# Side-chain swaps in a minibinder against a Bacillaceae group-specific protein

Target, group-specific protein from Bacillaceae (possibly a single domain): MFDPTIYENVKVVLEGELYDRDLEGEISIINRKDLVDLASLSRMYEVQFNENPQVRVTIGLFADLANFSAEQLQIENSNPGCEINISFDVLISDTEECAKIEEDIRSIWGYRPSIQQKVSFVYNQEEELTSHIQLEFNRRINEDQISDLSELIEYAVQTSQLLDE

Starting minibinder: NVAVLIDRIALLQFELLQLIEEVNYKFAGAEEDDDDEEIQKAYQDAEAAIKALLKGQDVLNNSRDEKVFEEMIEELESHIAKLRKILQ

Structure prediction before any mutation:
């Protein structure tokens, strides 16, 4: 009961591994968000990084009060954990590239996550399209799965490299 | 005014959440079945505080009654005081 939460443990590991890779020059961390939603008492942590200017990676963690309380009260069958979200922002020339992007993501991640792509542009800059790619795992990370985080980070970096091609 | 009371509850809930985390840190590694009276009290007060947070969320979602909000504030302040004493 009196241990750091799953969210806090995952956050420490994620931050440590990403900053280690930044210090070694593998990636460049370009943004960080560490937020509390006072209305819901939910917490969100995001790190954005890139290896190249065409692909931005965001890895995010989310935990709400219901999950925190279930963990602290040891509610049976609640399966407390921390949500992890991985997304990519990719510069594209047209929407025909979206099928290739999905194929590339599937080659690394398989069919375990669902993939959503939202294509956008700025009004009067219609030639500069961006695909925002969200991976939905539909599962929470618990204490037994913290060790998998390094592999998830590696897959995200590989994806960034593949999408740059 | 209702908006002021809502803001007060949100800030008290955040403070109480932080205090619960500090109690968890102070007693890290302790077993809930430990015979130590200090550990048992910390466990019980932390559980009560978490239940108060859940109640506060329900109040914010489902009530617009100022008296209900004022009672929730008093409850949150009481839990905050208890956890601060544990952390002294």
């Amino acid at each position: 009961m009196f241990d750091p939460t799953i969210y806090e443990n995952v956050k420490v590991v994620l931050e440590g591994e990403l900053y280690d890779r930044d210090l070694e020059g593998e990636i460049s961390i370009i943004n960080r968000k560490d937020l509390v939603d006072l209305a819901s008492l939910s917490r969100m942590y995001e790190v954005q990084f890139n290896e190249n200017p065409q692909v931005r990676v965001t890895i995010g963690l989310f935990a709400d009060l219901a999950n925190f309380s279930a963990e602290q009260l040891q509610i049976e069958n609640s399966n407390p954990g921390c949500e992890i979200n991985i997304s990519f922002d990719v510069l594209i020339s047209d929407t025909e590239e979206c099928a290739k992007i999905e194929e590339d993501i599937r080659s690394i991640w398989g069919y375990r996550p669902s993939i959503q792509q939202k294509v956008s542009f700025v009004y009067n800059q219609e030639e500069e399209l961006t695909s925002h790619i969200q991976l939905e795992f539909n599962r929470r990370i618990n204490e037994d799965q913290i060790s998998d985080l390094s592999e998830l980070i590696e897959y995200a970096v590989q994806t960034s490299q593949l999408l740059d091609e | 005014n209702v908006a002021v009371l809502i803001d007060r509850i949100a800030l008290l809930q955040f403070e109480l959440l932080q205090l619960i985390e500090e109690v968890n840190y102070k007693f890290a590694g302790a077993e809930e079945d430990d015979d130590d009276e200090e550990i048992q009290k910390a466990y019980q007060d932390a559980e009560a505080a978490i239940k108060a947070l859940l109640k506060g969320q329900d109040v914010l979602n489902n009530s617009r009654d100022e008296k209900v909000f004022e009672e929730m504030i008093e409850e949150l302040e009481s839990h905050i005081a208890k956890l601060r004493k544990i952390l002294q």

All structures, and all verdicts on whether a swap strengthened, weakened or maintained binding, were computed rather than measured.

## The helix faces against target Leu65 and Phe68

The first mutant, L17F/I50R, altered two helices of the binder. Leu17 in helix 1 had rested against target Phe68, and Ile50 in helix 2 against target Phe68, Ser69, Gln72 and Leu73. Predicted affinity fell, and the starting design remained the parent sequence. No reliable bound structure emerged. A larger ring may have crowded target Phe68, or a long, charged arginine may have suited this partly hydrophobic patch poorly, but the two effects could not be separated.

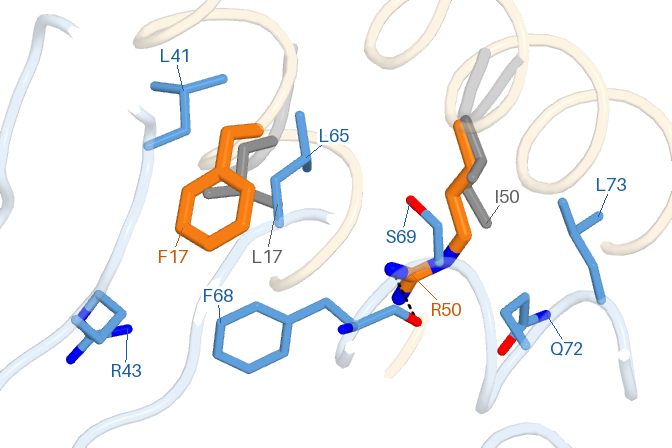
L17F/I50R near target Phe68, Ser69, Gln72 and Leu73, with old side chains in gray, new ones in orange and target residues in blue. Dashes in these pictures mark polar contacts in a single prediction; a bond that most other predictions lack is treated as absent in the text.

In helix 2, L53W/Q57Y replaced Leu53, which touched target Leu65, and Gln57, which hydrogen-bonded to the backbone of target Ala39 and lay against Ser40 and Leu65. This mutant scored below the parent sequence. Its position on the target was uncertain, possibly because two bulky aromatic groups needed more room than the site offered.

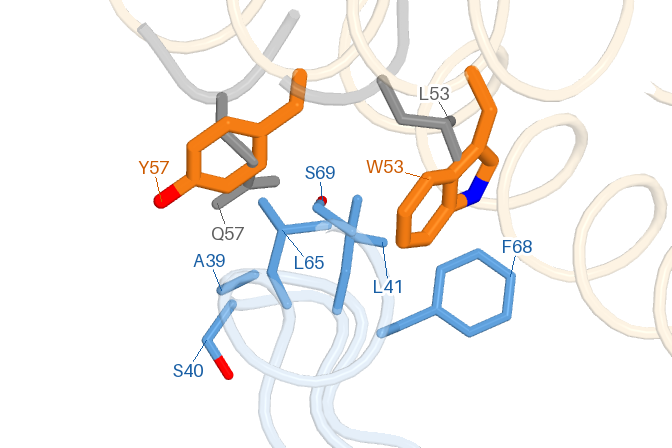
L53W/Q57Y beside target Ala39, Ser40, Leu41 and Leu65.

## Around target Phe2 and Leu73

Y43F removed the hydroxyl from Tyr43, a helix 2 residue that leaned on target Phe2. Predicted affinity was essentially unchanged, and the swap was not kept. Phenylalanine preserved the contact, suggesting that the hydroxyl contributed little. Elsewhere, binder Leu17 and Ile20 lost their packing against target Phe68 at no evident cost.

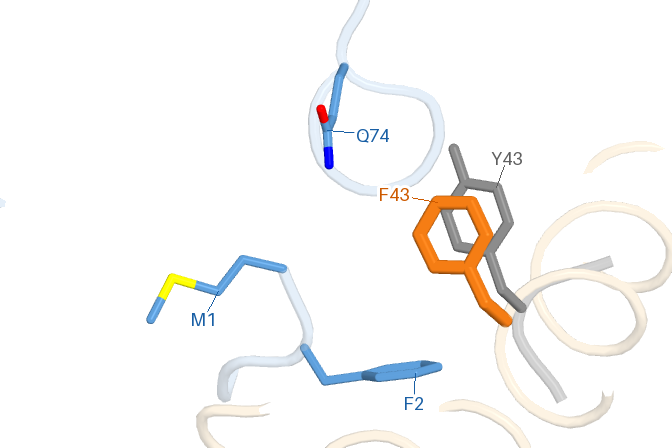
Y43F with target Met1, Phe2 and Gln74.

E47D/K51T shortened two helix 2 side chains: Glu47, which lay against target Leu73, and Lys51, which only grazed it. The mutant came out level in the prediction, so the parent sequence stood. Binder Asp47 kept the contact and added a hydrogen bond to target Gln72, while Thr51 stayed marginal. Binder Leu17 and Ile20 again drew away from target Phe68. The new bond may have gained little over hydrogen bonding to water.

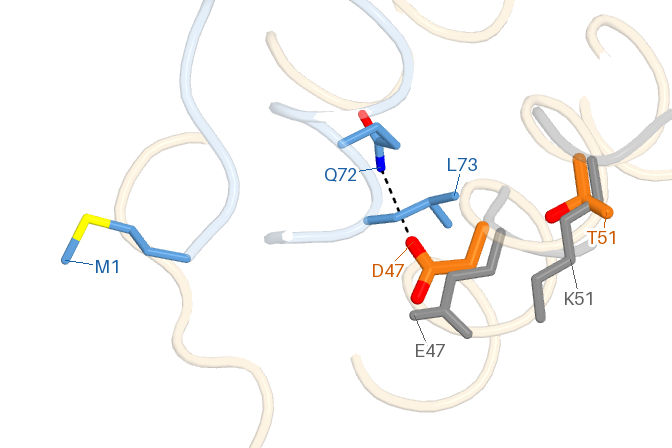
E47D/K51T next to target Gln72 and Leu73.

## The target's Val36–Arg43 segment and amino terminus

In helix 1, A10M/F14I changed Ala10, which scarcely reached target Leu38, and Phe14, which covered target Val36 and Leu38. The pair scored about the same as the parent sequence and was not carried forward. Binder Met10 now met target Leu38 and Ala39, and binder Ile14 reached target Leu41 as well as Val36 and Leu38. The contacts did not explain why this wider hydrophobic coverage brought no benefit.

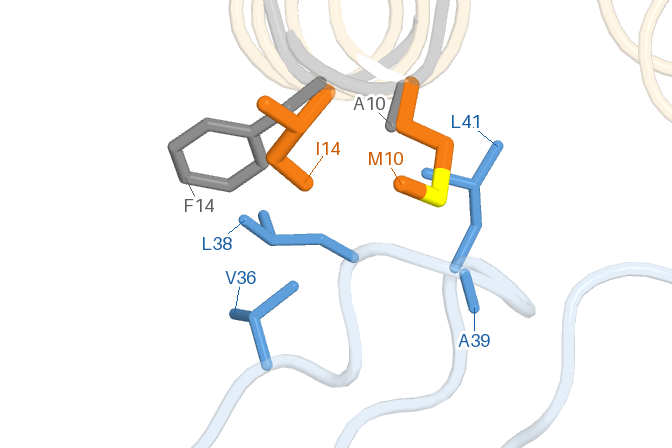
A10M/F14I alongside target Val36, Leu38, Ala39 and Leu41.

Y43I put a branched aliphatic side chain in place of the binder tyrosine that contacted target Phe2. The swap was expected to reduce affinity, and the complex could not be modelled with confidence. Since phenylalanine had been tolerated here, the likely requirement was an aromatic ring to pair with that of the target.

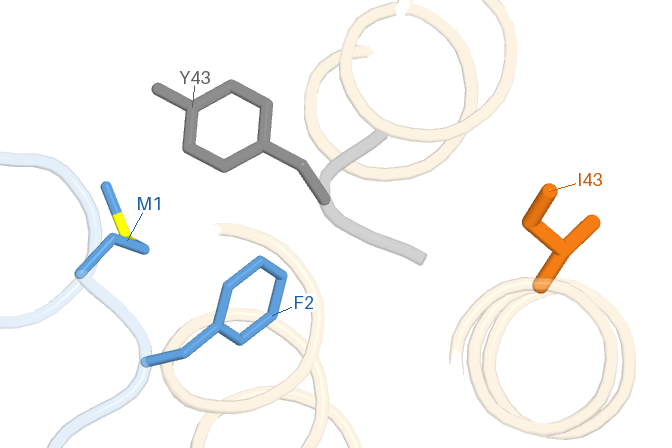
Y43I laid onto the pose of the parent sequence, with target Met1 and Phe2.

Q57S trimmed the helix 2 glutamine that bonded to the backbone of target Ala39 and touched Ser40 and Leu65. Predicted affinity held steady, and the parent sequence was retained. Serine only brushed target Leu65. Binder Ile20 also lost its contact with target Phe68, and binder Gly29 its backbone hydrogen bond to target Phe2. The glutamine's interactions therefore appeared dispensable.

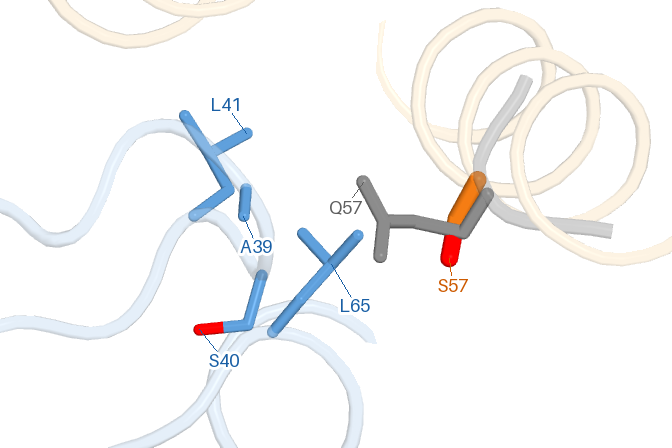
Q57S near target Ala39, Ser40 and Leu65.

E21M removed the charge of Glu21 in helix 1, which formed a salt bridge with target Arg43. The prediction showed no clear difference, and the swap was set aside. Methionine made only glancing contact with target Glu8 and Arg43, and the backbone bond between binder Gly29 and target Phe2 disappeared. The salt bridge may have been worth little overall because target Glu8 placed a negative charge nearby.

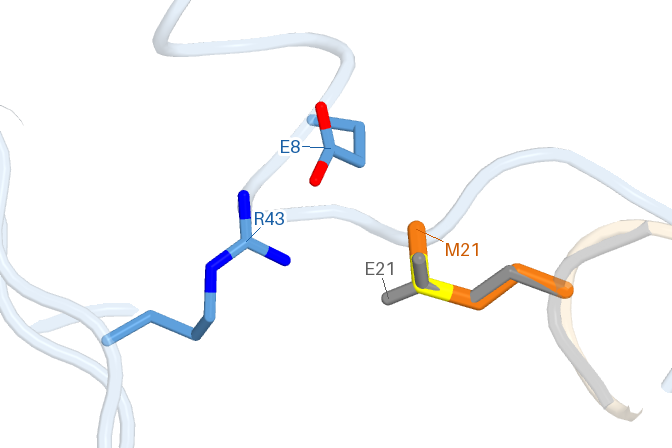
E21M with target Glu8 and Arg43.

## The target's Leu65–Leu73 helix and neighbouring loops

A10E/I50V lengthened binder Ala10, at the fringe of target Leu38, and shortened binder Ile50, which sat among target Phe68, Ser69, Gln72 and Leu73. Predicted affinity rose, and this mutant became the parent sequence. Binder Glu10 lay against target Leu38 and Ala39, while binder Val50 gave up Phe68 but kept its other partners. Valine may have fitted more easily, or glutamate may have usefully covered the loop, although methionine had reached the same residues in a mutant that showed no gain. Neither swap was tested alone.

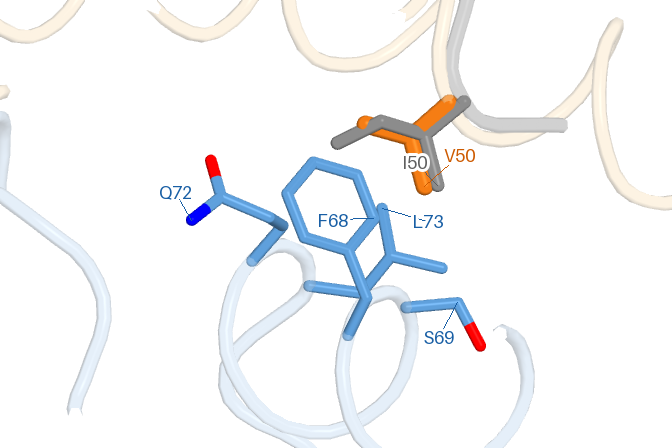
I50V among target Phe68, Ser69, Gln72 and Leu73.

L53F/Q57K exchanged binder Leu53, now touching target Leu41 and Leu65, and binder Gln57, still bonded to target Ala39 and adjoining Ser40 and Leu65. The mutant came out far behind in the prediction and yielded no dependable binding geometry. Both mutants with an aromatic residue at position 53 had thus lost ground, consistent with a space sized for leucine. Each also carried a bulky or charged residue at position 57, however, which could have interfered where serine had not.

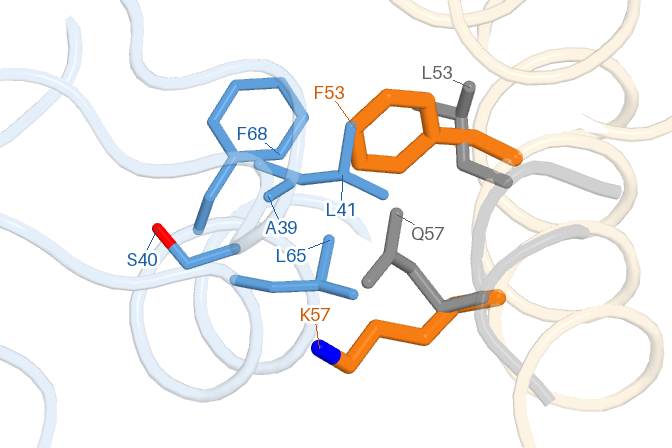
L53F/Q57K beside target Ala39, Ser40, Leu41, Leu65 and Phe68.

N24L replaced Asn24 in helix 1, a hydrogen-bond partner of target Gln72, with a nonpolar residue of similar size. Predicted affinity fell. Leucine settled against target Phe2 but could not form the bond, which suggested that the polar pairing was worth more here than added hydrophobic contact.

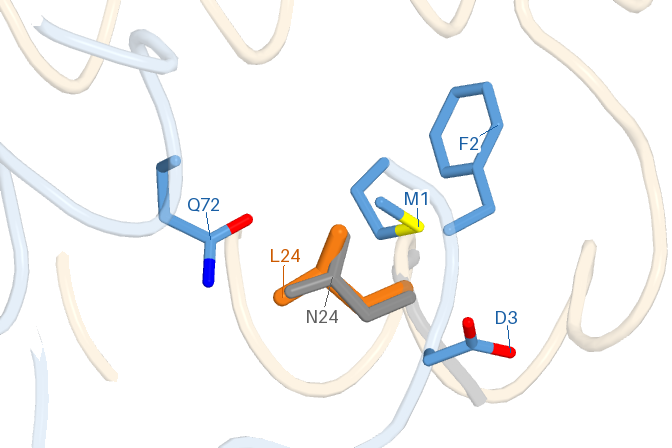
N24L with target Phe2, Asp3 and Gln72.

K51V altered binder Lys51, which in this parent sequence rested on target Leu73. The mutant scored on a par with the parent sequence and was not adopted. Valine made the same contact, so the lysine's charge and reach probably mattered little.

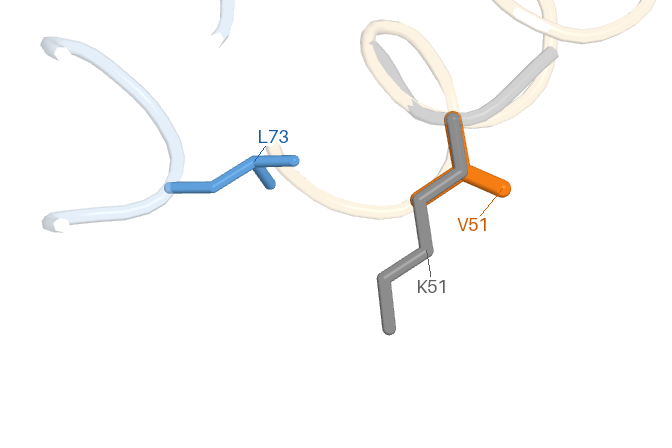
K51V next to target Leu73.

One helical turn away, E47V changed binder Glu47, another neighbour of target Leu73. The swap was expected to leave affinity much as it was, and glutamate stayed. Valine also touched Leu73, as aspartate had, so this position seemed to need only modest contact, with or without a charge.

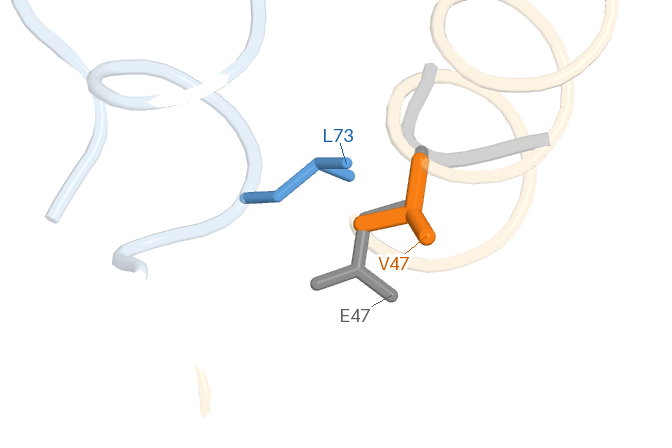
E47V next to target Leu73.

## The target's Leu38 loop and the surface around Gln72

F14N/A46T replaced binder Phe14, which lay over target Val36 and Leu38, and Ala46 in helix 2, which just reached target Phe2. The mutant came out ahead in the prediction, and both swaps entered the parent sequence. Binder Asn14 retained only the Leu38 contact, and binder Thr46 skimmed target Gln72. The gains appeared elsewhere: binder Leu17 now met target Leu41 and Arg43, and binder Glu21 hydrogen-bonded to target Thr5. Removing the large ring may have let helix 1 settle closer, although a contribution from the threonine could not be excluded.

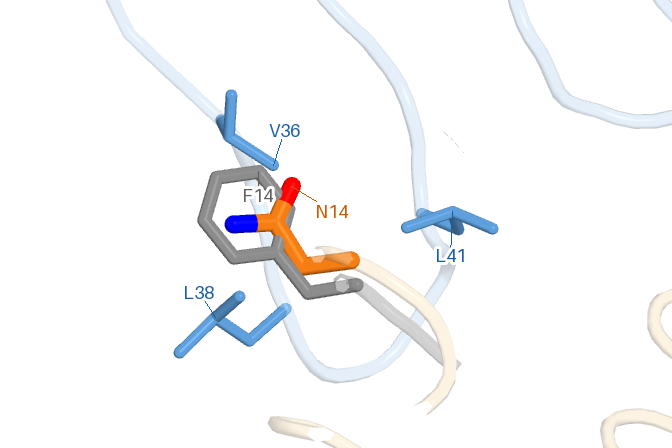
F14N near target Val36, Leu38 and Leu41.

Q13W/F27V changed two helix 1 residues, Gln13 against target Leu41 and Phe27 against target Phe2. Predicted affinity fell sharply. Binder Trp13 hydrogen-bonded to the backbone of target Leu38 and contacted Ser40, Leu41 and Leu65, whereas binder Val27 found no lasting partner. Binder Leu17 also parted from target Arg43, and binder Glu21 from target Thr5. The cause could have been lost aromatic packing at target Phe2, displacement of the helix by tryptophan, or both.

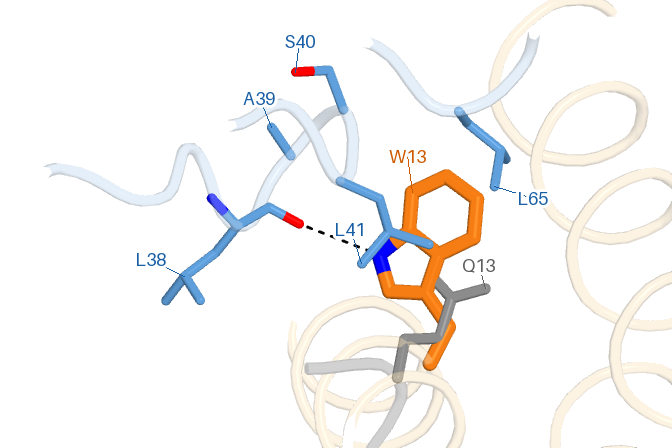
Q13W with target Leu38, Ser40, Leu41 and Leu65.

V50Y placed a large ring where binder Val50 met target Ser69, Gln72 and Leu73. This mutant scored far below the parent sequence. Tyrosine kept those partners and reached target Phe68, but binder Leu17 and Ile20 lost that residue, and binder Glu10 lost target Leu38. New contacts from binder Asn14 to target Leu41 and the Leu38 backbone did not compensate. Changes so far from the swap suggested that the ring was too large for its site and had shifted the whole binder.

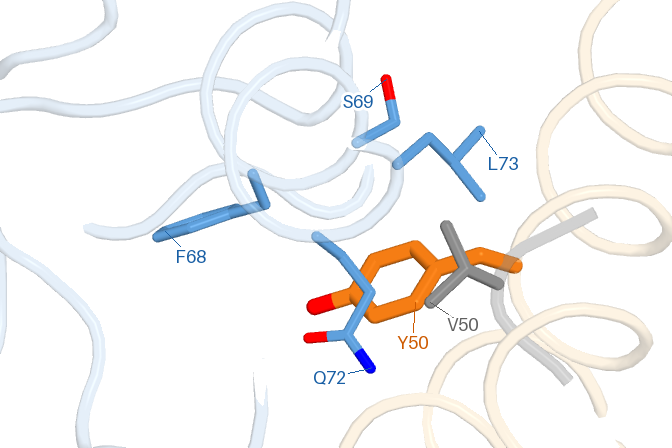
V50Y among target Phe68, Ser69, Gln72 and Leu73.

Q13R substituted a longer, positively charged side chain for binder Gln13, which touched target Leu41. The swap was expected to enhance affinity and was kept. Arginine preserved that contact and hydrogen-bonded to the backbone of target Leu38 and Ala39, while binder Leu53 gained contact with target Phe68. Its flexible chain probably delivered hydrogen-bond donors to the loop's carbonyl groups without disturbing the surrounding packing.

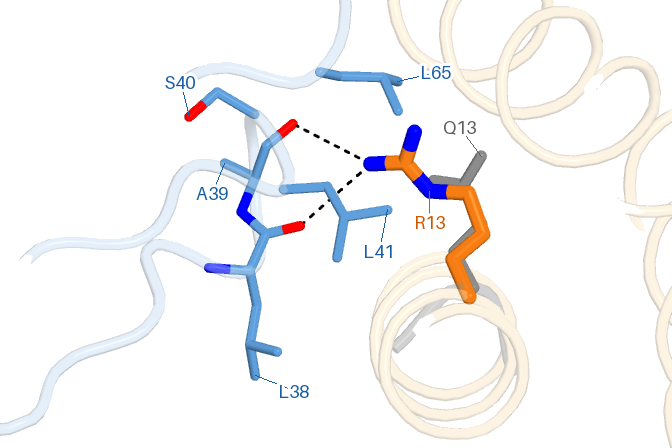
Q13R beside target Leu38, Ala39 and Leu41.

## The interface as a whole

The best design carried A10E/Q13R/F14N/A46T/I50V and came out far ahead of the starting minibinder in the prediction, with a confidently modelled interface.

Final sequence: NVAVLIDRIELLRNELLQLIEEVNYKFAGAEEDDDDEEIQKAYQDTEAAVKALLKGQDVLNNSRDEKVFEEMIEELESHIAKLRKILQ

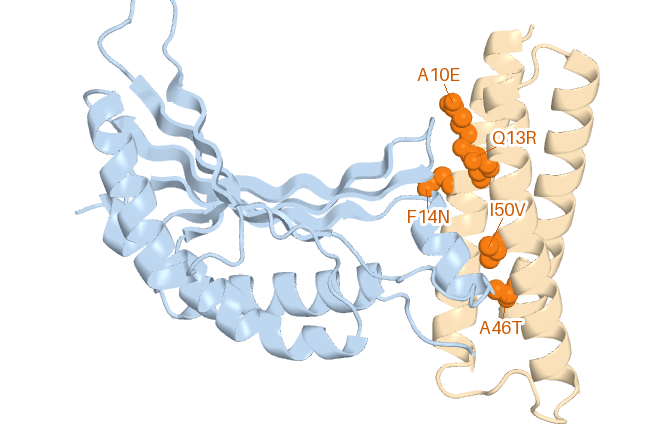
The final complex, with the target in pale blue, the binder in pale orange and the side chains that differ from the start as orange spheres.

The predictions favored a binder with a moderately sized aliphatic core: Leu17, Ile20, Leu53 and Leu54 against target Leu41, Leu65 and Phe68, and a compact residue such as Val50 against target Ser69, Gln72 and Leu73. Target Phe2 was enclosed by binder Val23, Phe27, Ala42 and an aromatic residue at position 43, and its backbone bonded to binder Gly29. The best-supported polar side chains were binder Arg13, for the backbone of target Leu38 and Ala39, and binder Asn24, for target Gln72. Binder Glu10 with Val50, and Asn14 with Thr46, were favored as pairs, while positions 21, 47 and 51 tolerated loss of charge and position 57 accepted serine.

The predictions argued against tyrosine at binder position 50, isoleucine at 43 and leucine at 24. They also disfavored the pairs L17F/I50R, L53W/Q57Y, L53F/Q57K and Q13W/F27V, each of which added bulk near the target's central hydrophobic residues. Overall, they favored a close-fitting core, aromatic company for target Phe2 and well-placed hydrogen bonds over large rings that merely touched more of the target.